The target is the plasmid stabilization protein ParE from Alphaproteobacteria, or possibly one domain of it. The binder is a 126-residue nanobody, numbered sequentially along its chain.

Target: MQSHDLTLAAEEDLRGIWRYTYETWGFDQAETYFDRIEACCEAVGRKQAQSRALDGLPDGIRIHRCEHHYIVWLDGDRPIIIAILHERMDFMRRLKDRL

Starting nanobody: QVQLQESGGGLVQAGGSLRLSCAASGNISRIGGTGWYRQAPGKERELVASISSGGSTNYADSVKGRFTISRDNAKNTVYLQMNSLKPEDTAVYYCAAGRRIFSSRRLTNEEFYVYWGQGTQVTVSS

Co-folded model of the target and the binder:
């Protein structure tokens, strides 16, 4: 049913976001925040998310800002989400081992 | 809120069968995969079986061939059919579920399960 895939690394990013949000702001906030992230990922898969490229990344890598995180994916017929990174992170350093 | 309610536990003689049910209620659209965990006294909780939103299943080696996990989407219920029960299967069985975004086949890591039931006791006598 989903129009996209997540890499293992992207799933690990999500687990960390859940734990941090849960520990910092509680269960209800973690649930609400994940509703938003899930909706953004669905929009990426349906080609409905506003996206852009970044200099320094390979062709075909797109990003979209979802709340306080960026969703990073390999574009294609079925997008592959490779990272979900906090807005204050150094994208190039965090992505180097995933490309 | 998502709530998970287990049922079907009880006392059974070795060699017998039980079927556990895990009924989900509330914001069930948040649920992706579901798993059954068990915890015997003095032991760590272990994954017994899981089923992804896409229907892929995984089983602990100790229960393969004896236990079957299945899902009824119309009833929002996941089942664990337990056949050929042994005294070693005695434990509290917990239903657990993860968020919908984890629809991949990565349901073996306990940290991906964020919803948990209260547990149901299964006791297998010799």
């Amino acid at each position: 049913m989903q129009s996209h895939d997540l890499t293992l690394a992207a799933e690990e990013d999500l687990r960390g976001i859940w734990r941090y949000t849960y520990e910092t702001w509680g269960f209800d906030q973690a649930e609400t925040y994940f509703d938003r992230i899930e909706a953004c990922c669905e929009a990426v898969g349906r080609k409905q998310a506003q996206s852009r490229a970044l200099d320094g990344l390979p062709d075909g890598i797109r990003i979209h800002r979802c709340e306080h995180h960026y969703i990073v994916w390999l574009d294609g017929d079925r997008p592959i989400i490779i990272a979900i990174l906090h807005e204050r992170m150094d994208f190039m350093r965090r992505l180097k081992d995933r490309l | 809120q998502v709530q998970l309610q287990e049922s079907g536990g009880g006392l059974v003689q070795a060699g017998g069968s039980l079927r556990l049910s895990c009924a989900a209620s509330g914001n069930i659209s948040r649920i992706g995969g579901t798993g059954w965990y068990r915890q015997a006294p003095g032991k760590e909780r272990e994954l017994v079986a899981s089923i992804s939103s896409g229907g892929s299943t995984n089983y602990a080696d100790s229960v393969k061939g004896r236990f079957t996990i299945s899902r009824d989407n119309a009833k929002n219920t996941v089942y664990l059919q337990m056949n050929s029960l042994k005294p070693e299967d005695t434990a509290v069985y917990y239903c657990a579920a993860g968020r919908r975004i984890f629809s991949s086949r990565r349901l073996t890591n306990e940290e991906f399960y964020v919803y948990w039931g209260q547990g149901t006791q299964v006791t297998v006598s010799s």

The site is mostly helical, with hydrophobic target residues such as L14, W18 and F34 among charged ones such as E11, R15, E31, D35 and E38. Every structure and outcome here is a computed prediction, untested by experiment. All changes are in the binder, and each mutant is built from and compared with the best design so far.

Q: What does F112I+Y115I do? In CDR3, F112 rests against target E11 and R15, while Y115 lies on target F27 and E31, hydrogen bonding to the latter.

A: It is predicted to greatly destabilize the complex. No reliable pose emerges. Losing the flat rings may cost packing, but neither change can be singled out.

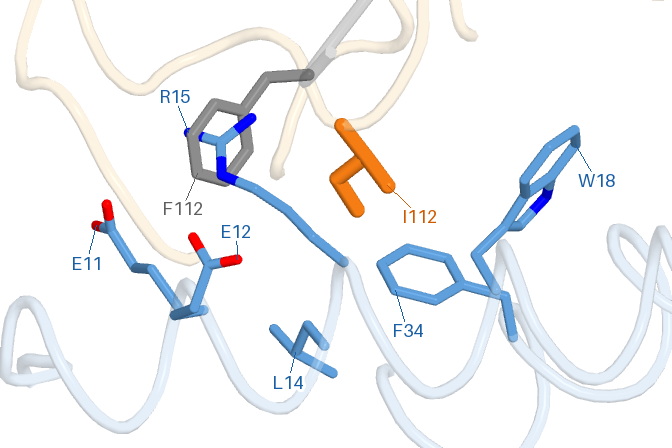
F112I near target E11, R15 and W18, with the old side chain gray, the new one orange and target residues blue. In every panel, a dashed line is a polar contact in that particular model; a bond that most other predictions lack is treated as absent in the text.

Q: What about R99Y? CDR3's R99 lies against target W18 and F34, hydrogen bonds to the E31 backbone and forms salt bridges with D35 and E38.

A: Strong destabilization is predicted, and the binder cannot be placed with confidence. Tyrosine probably cannot replace a charged group that ties together this acidic patch.

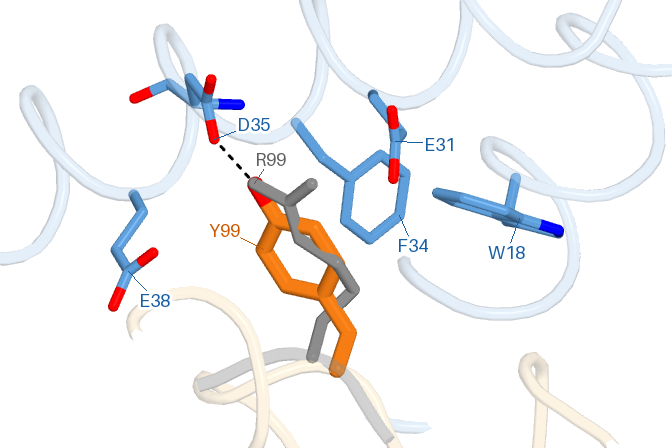
R99Y with target W18, E31, F34, D35 and E38.

Q: How does F112R fare, replacing the ring beside target E11 and R15?

A: It is predicted to destabilize the complex. R112 forms a salt bridge with E11 but also presses against the positive R15. Repulsion and the loss of the ring may outweigh the new pairing.

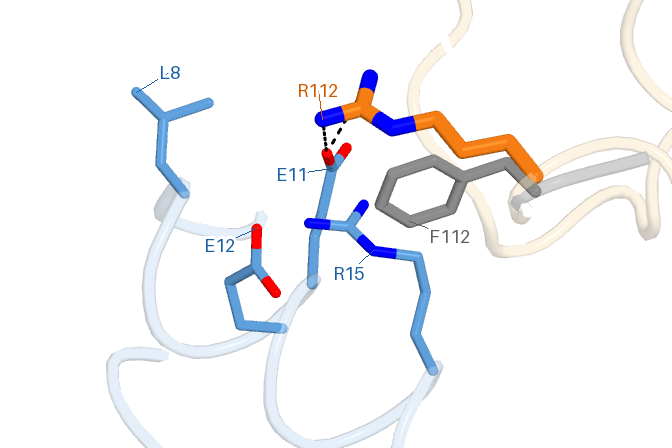
F112R with target E11, E12 and R15.

Q: What follows from R30T+R106L? R30, in CDR1, forms salt bridges with target E31 and D35, while R106, in CDR3, has no lasting target contact.

A: The pair is predicted to destabilize the complex severely, leaving no dependable pose. The loss of R30's charge is a plausible cause, though the changes are not separated.

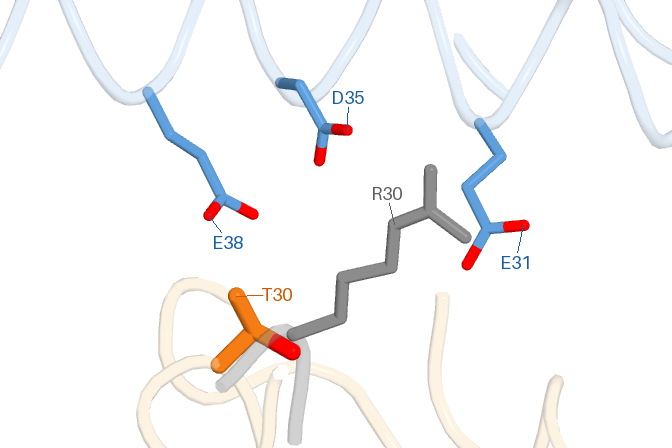
R30T with target E31, D35 and E38.

Q: And S52T+R106L? Neither S52, in CDR2, nor R106 touches the target consistently.

A: This mutant is predicted to stabilize the complex and becomes the best design so far. The new residues also lack steady contacts, so the interface offers no explanation. Tolerance of L106 here adds to the suspicion on R30T in the previous mutant.

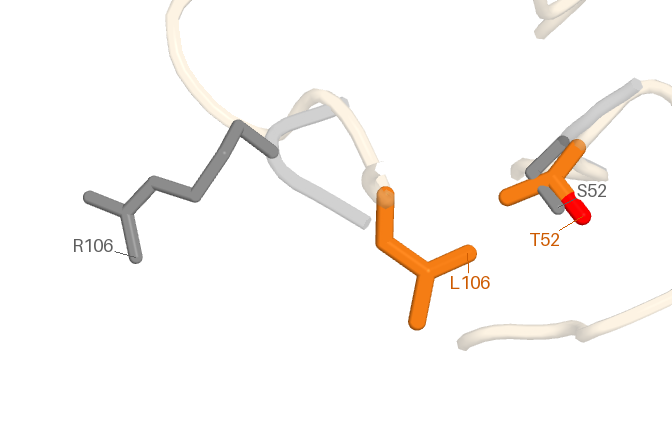
S52T+R106L, with the old binder laid onto the new pose and no target residue close enough to draw.

Q: What happens with I101F+S104D in CDR3? I101 sits among target L14, F34, E38 and C41, its backbone hydrogen bonding to E38. S104 hydrogen bonds to target Q2.

A: The prediction is a large destabilization. F101 leaves L14 and F34 and reaches target Q2, H4 and E42, while D104 holds no contact. The ring may fit poorly, the acid may be repelled, or both.

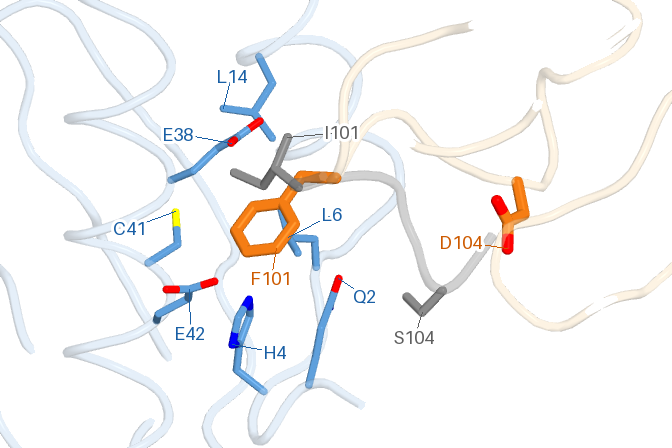
I101F+S104D with target Q2, H4, L14, E38, C41 and E42.

Q: What does F102Y do, where a CDR3 ring meets target E11 and L14?

A: It is predicted to stabilize the complex and is carried forward. Y102 keeps the same partners, and binder F112 gains contact with E11. A hydroxyl may suit this border between greasy and polar surface, although it shows no hydrogen bond in this model.

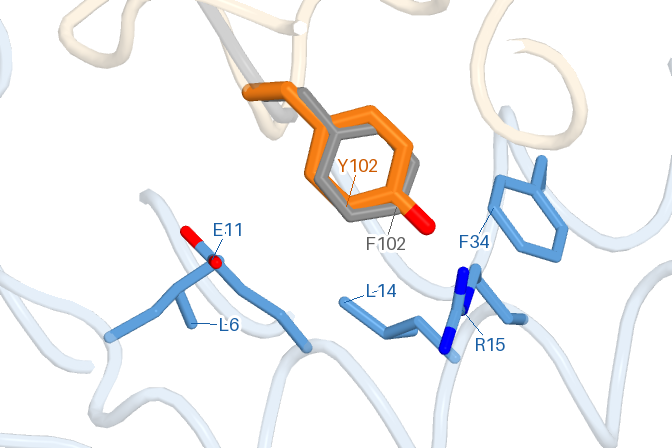
F102Y with target E11, L14, R15 and F34.

Q: What about I28T, at a CDR1 position without steady target contact?

A: Predicted stability is essentially unchanged, and the change is not kept. T28 also stays off the target, and binder S103 loses its hydrogen bond to target Q2 at no evident cost.

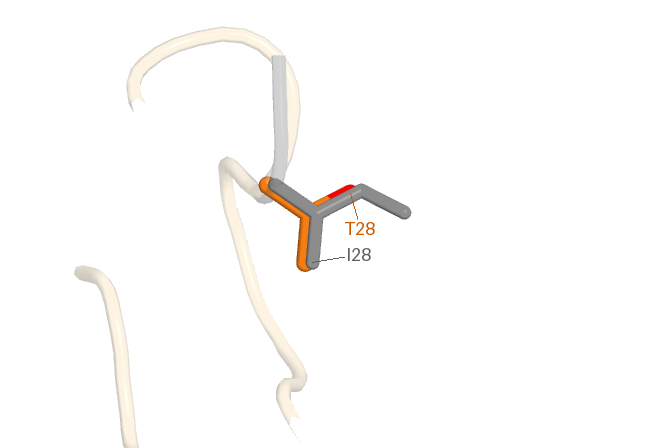
I28T, with no target residue close enough to draw.

Q: How does R105A fare? CDR3's R105 leans on target E11 and forms a salt bridge with it.

A: Stabilization is predicted, making this the best design so far. A105 still touches E11 and now hydrogen bonds to it through its backbone. Binder I101 reaches target L6, and Y102 gains F34 and a hydrogen bond to the R15 backbone, although binder E111 loses its salt bridge to target R19. The small side chain probably lets the loop settle more snugly.

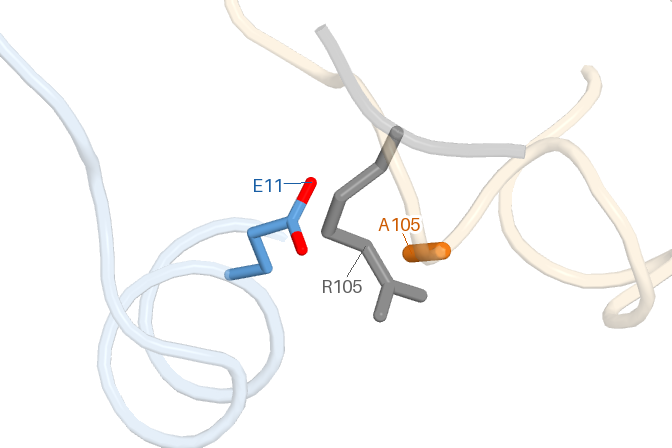
R105A with target E11, the old binder laid onto the new pose.

Q: What comes of V114F, where CDR3 touches target W18?

A: It is predicted to destabilize the complex sharply. F114 still meets W18, and binder R99 gains a salt bridge with target E31. These contacts do not explain the drop, though the ring may be too bulky.

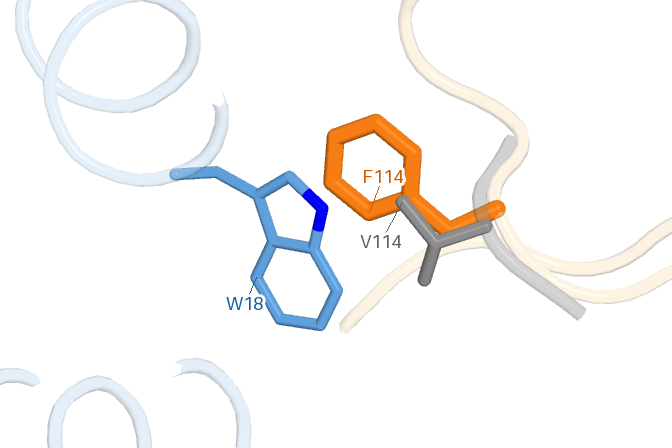
V114F with target W18.

Q: And Y115D, replacing the ring that covers target F27 and hydrogen bonds to E31?

A: A large destabilization is predicted, with no trustworthy pose. Aspartate removes the aromatic surface and would put a negative charge near E31, both likely liabilities.

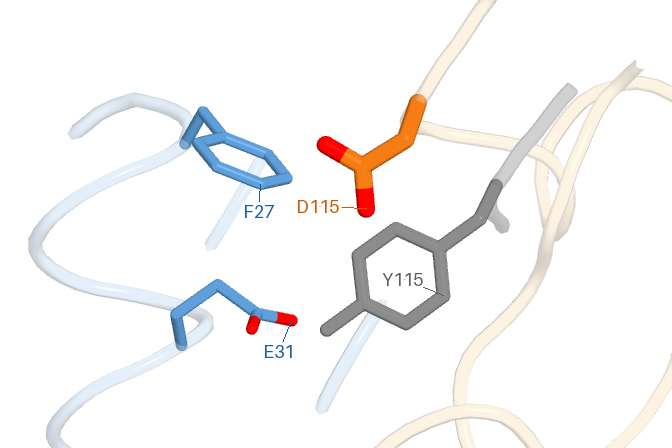
Y115D with target F27 and E31.

Q: What does E111Y do? CDR3's E111 forms a salt bridge with target R15.

A: This mutant is predicted to destabilize the complex greatly. Y111 lies against target R19, the pose shifts, and binder R100 loses its salt bridges with target E38 and E42. The original charge pair may help hold the whole loop in register.

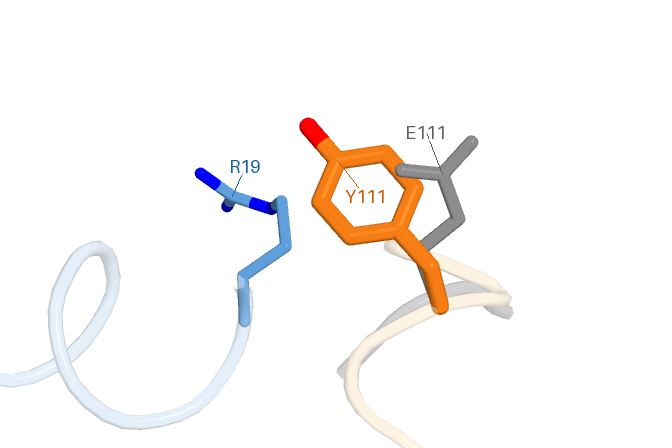
E111Y with target R19, the old binder laid onto the new pose.

Q: What about S104Y+V114A? S104 now hydrogen bonds to target E11, and V114 touches target W18.

A: Together they are predicted to destabilize the complex strongly. Neither new residue keeps steady contact with the target. Either loss could be responsible.

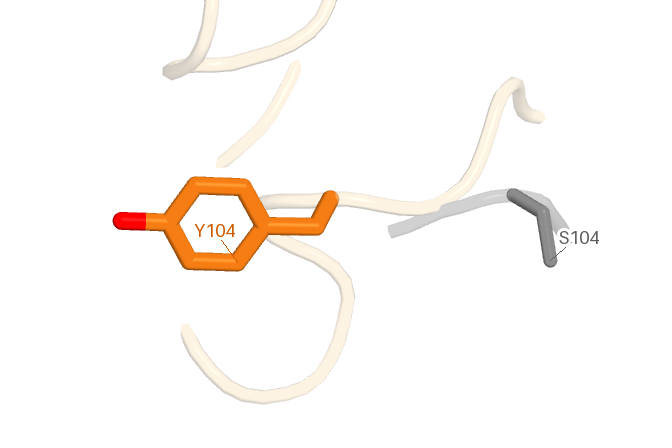
S104Y, with the old binder laid onto the new pose and no target residue close enough to draw.

Q: How does R99K fare, at the residue linking target W18, F34, E31, D35 and E38?

A: Severe destabilization is predicted, and the pose becomes uncertain. Lysine keeps the charge, so this position probably also needs arginine's reach and its flat tip, which can donate hydrogen bonds in several directions.

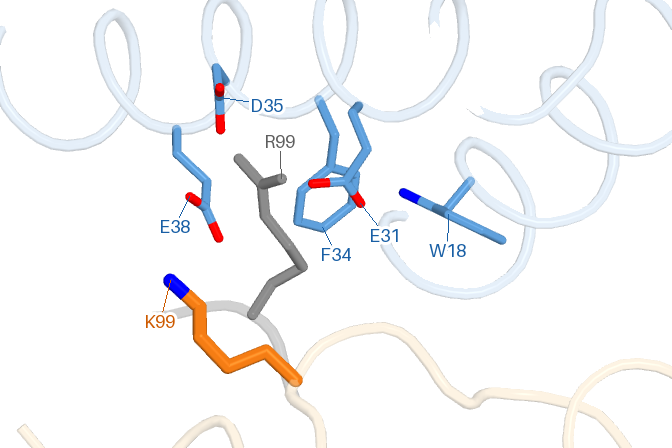
R99K with target W18, E31, F34, D35 and E38.

Q: What happens with S103D? The backbone of CDR3's S103 hydrogen bonds to target E11.

A: It is predicted to destabilize the complex by a wide margin. D103 only grazes target Q2 and E11, while binder A105 loses E11 and I101 loses target L6. Repulsion from E11 probably pushes the loop away.

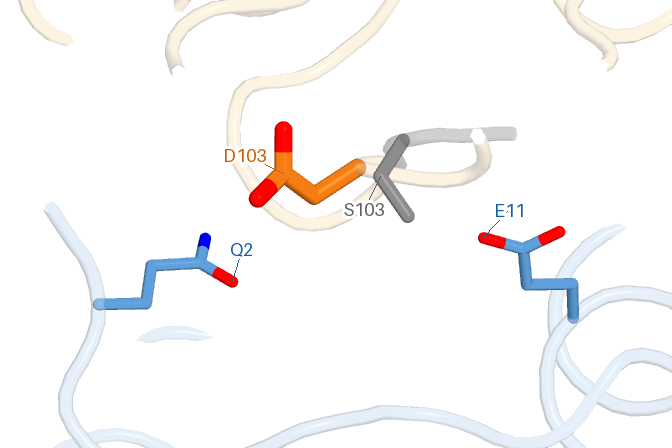
S103D with target Q2 and E11.

Q: And I101L, at the residue nestled among target L6, L14, F34, E38 and C41?

A: Destabilization is predicted. L101 touches the same residues, so the contacts give no reason. Isoleucine's branching close to the backbone may fit better.

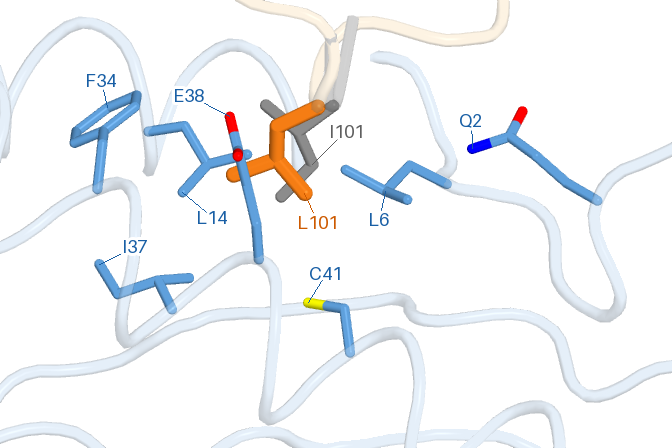
I101L with target L6, L14, F34, E38 and C41.

Q: What does R100T do? CDR3's R100 lies along target E38 and forms salt bridges with E38 and E42.

A: It is predicted to destabilize the complex. T100 still touches E38 and makes a backbone hydrogen bond to target Q2, but the salt bridges vanish and binder A105 loses target E11. A short, neutral side chain probably serves this acidic patch less well.

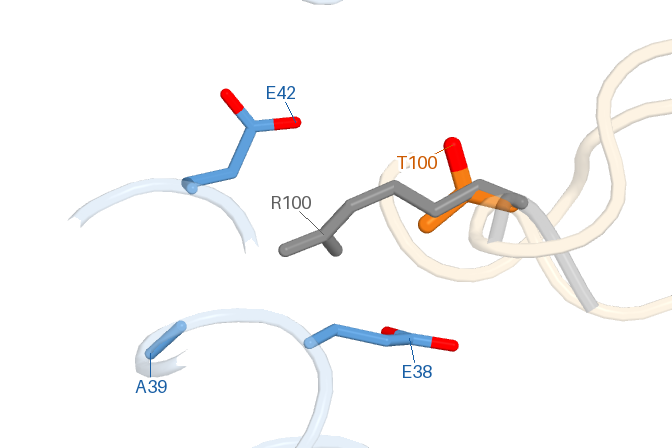
R100T with target E38, A39 and E42.

The best design overall carries S52T+F102Y+R105A+R106L. It is predicted to form a far more stable complex than the starting nanobody, with a confidently modelled interface.

Final nanobody: QVQLQESGGGLVQAGGSLRLSCAASGNISRIGGTGWYRQAPGKERELVASITSGGSTNYADSVKGRFTISRDNAKNTVYLQMNSLKPEDTAVYYCAAGRRIYSSALLTNEEFYVYWGQGTQVTVSS

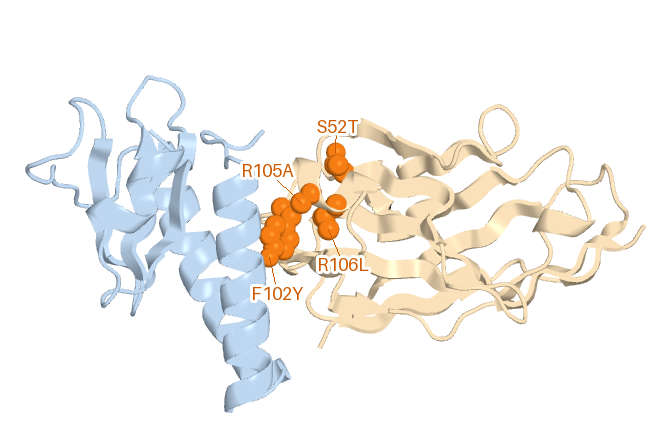
The final complex, with the target pale blue, the binder pale orange and side chains that differ from the start as orange spheres.

The predictions favor a binder that answers target E31, D35, E38 and E42 with arginines: R99 most clearly, R100, and probably R30. Binder E111 supplies the opposite charge for target R15. On the hydrophobic surface, they favor isoleucine at binder position 101, tyrosine at 102, a modest valine at 114 against target W18, and aromatic rings at 112 and 115. Around target E11, they favor small, neutral residues at binder positions 103 to 105, where backbone hydrogen bonds and a close fit appear to count for more than a salt bridge.

The things to avoid, by the same predictions, are acids facing target E11 or E31, a positive charge at binder position 112 beside target R15, and a bulky ring at 114. Even lysine at 99 and leucine at 101 are disfavored, so shape seems to matter here as well as charge and hydrophobicity.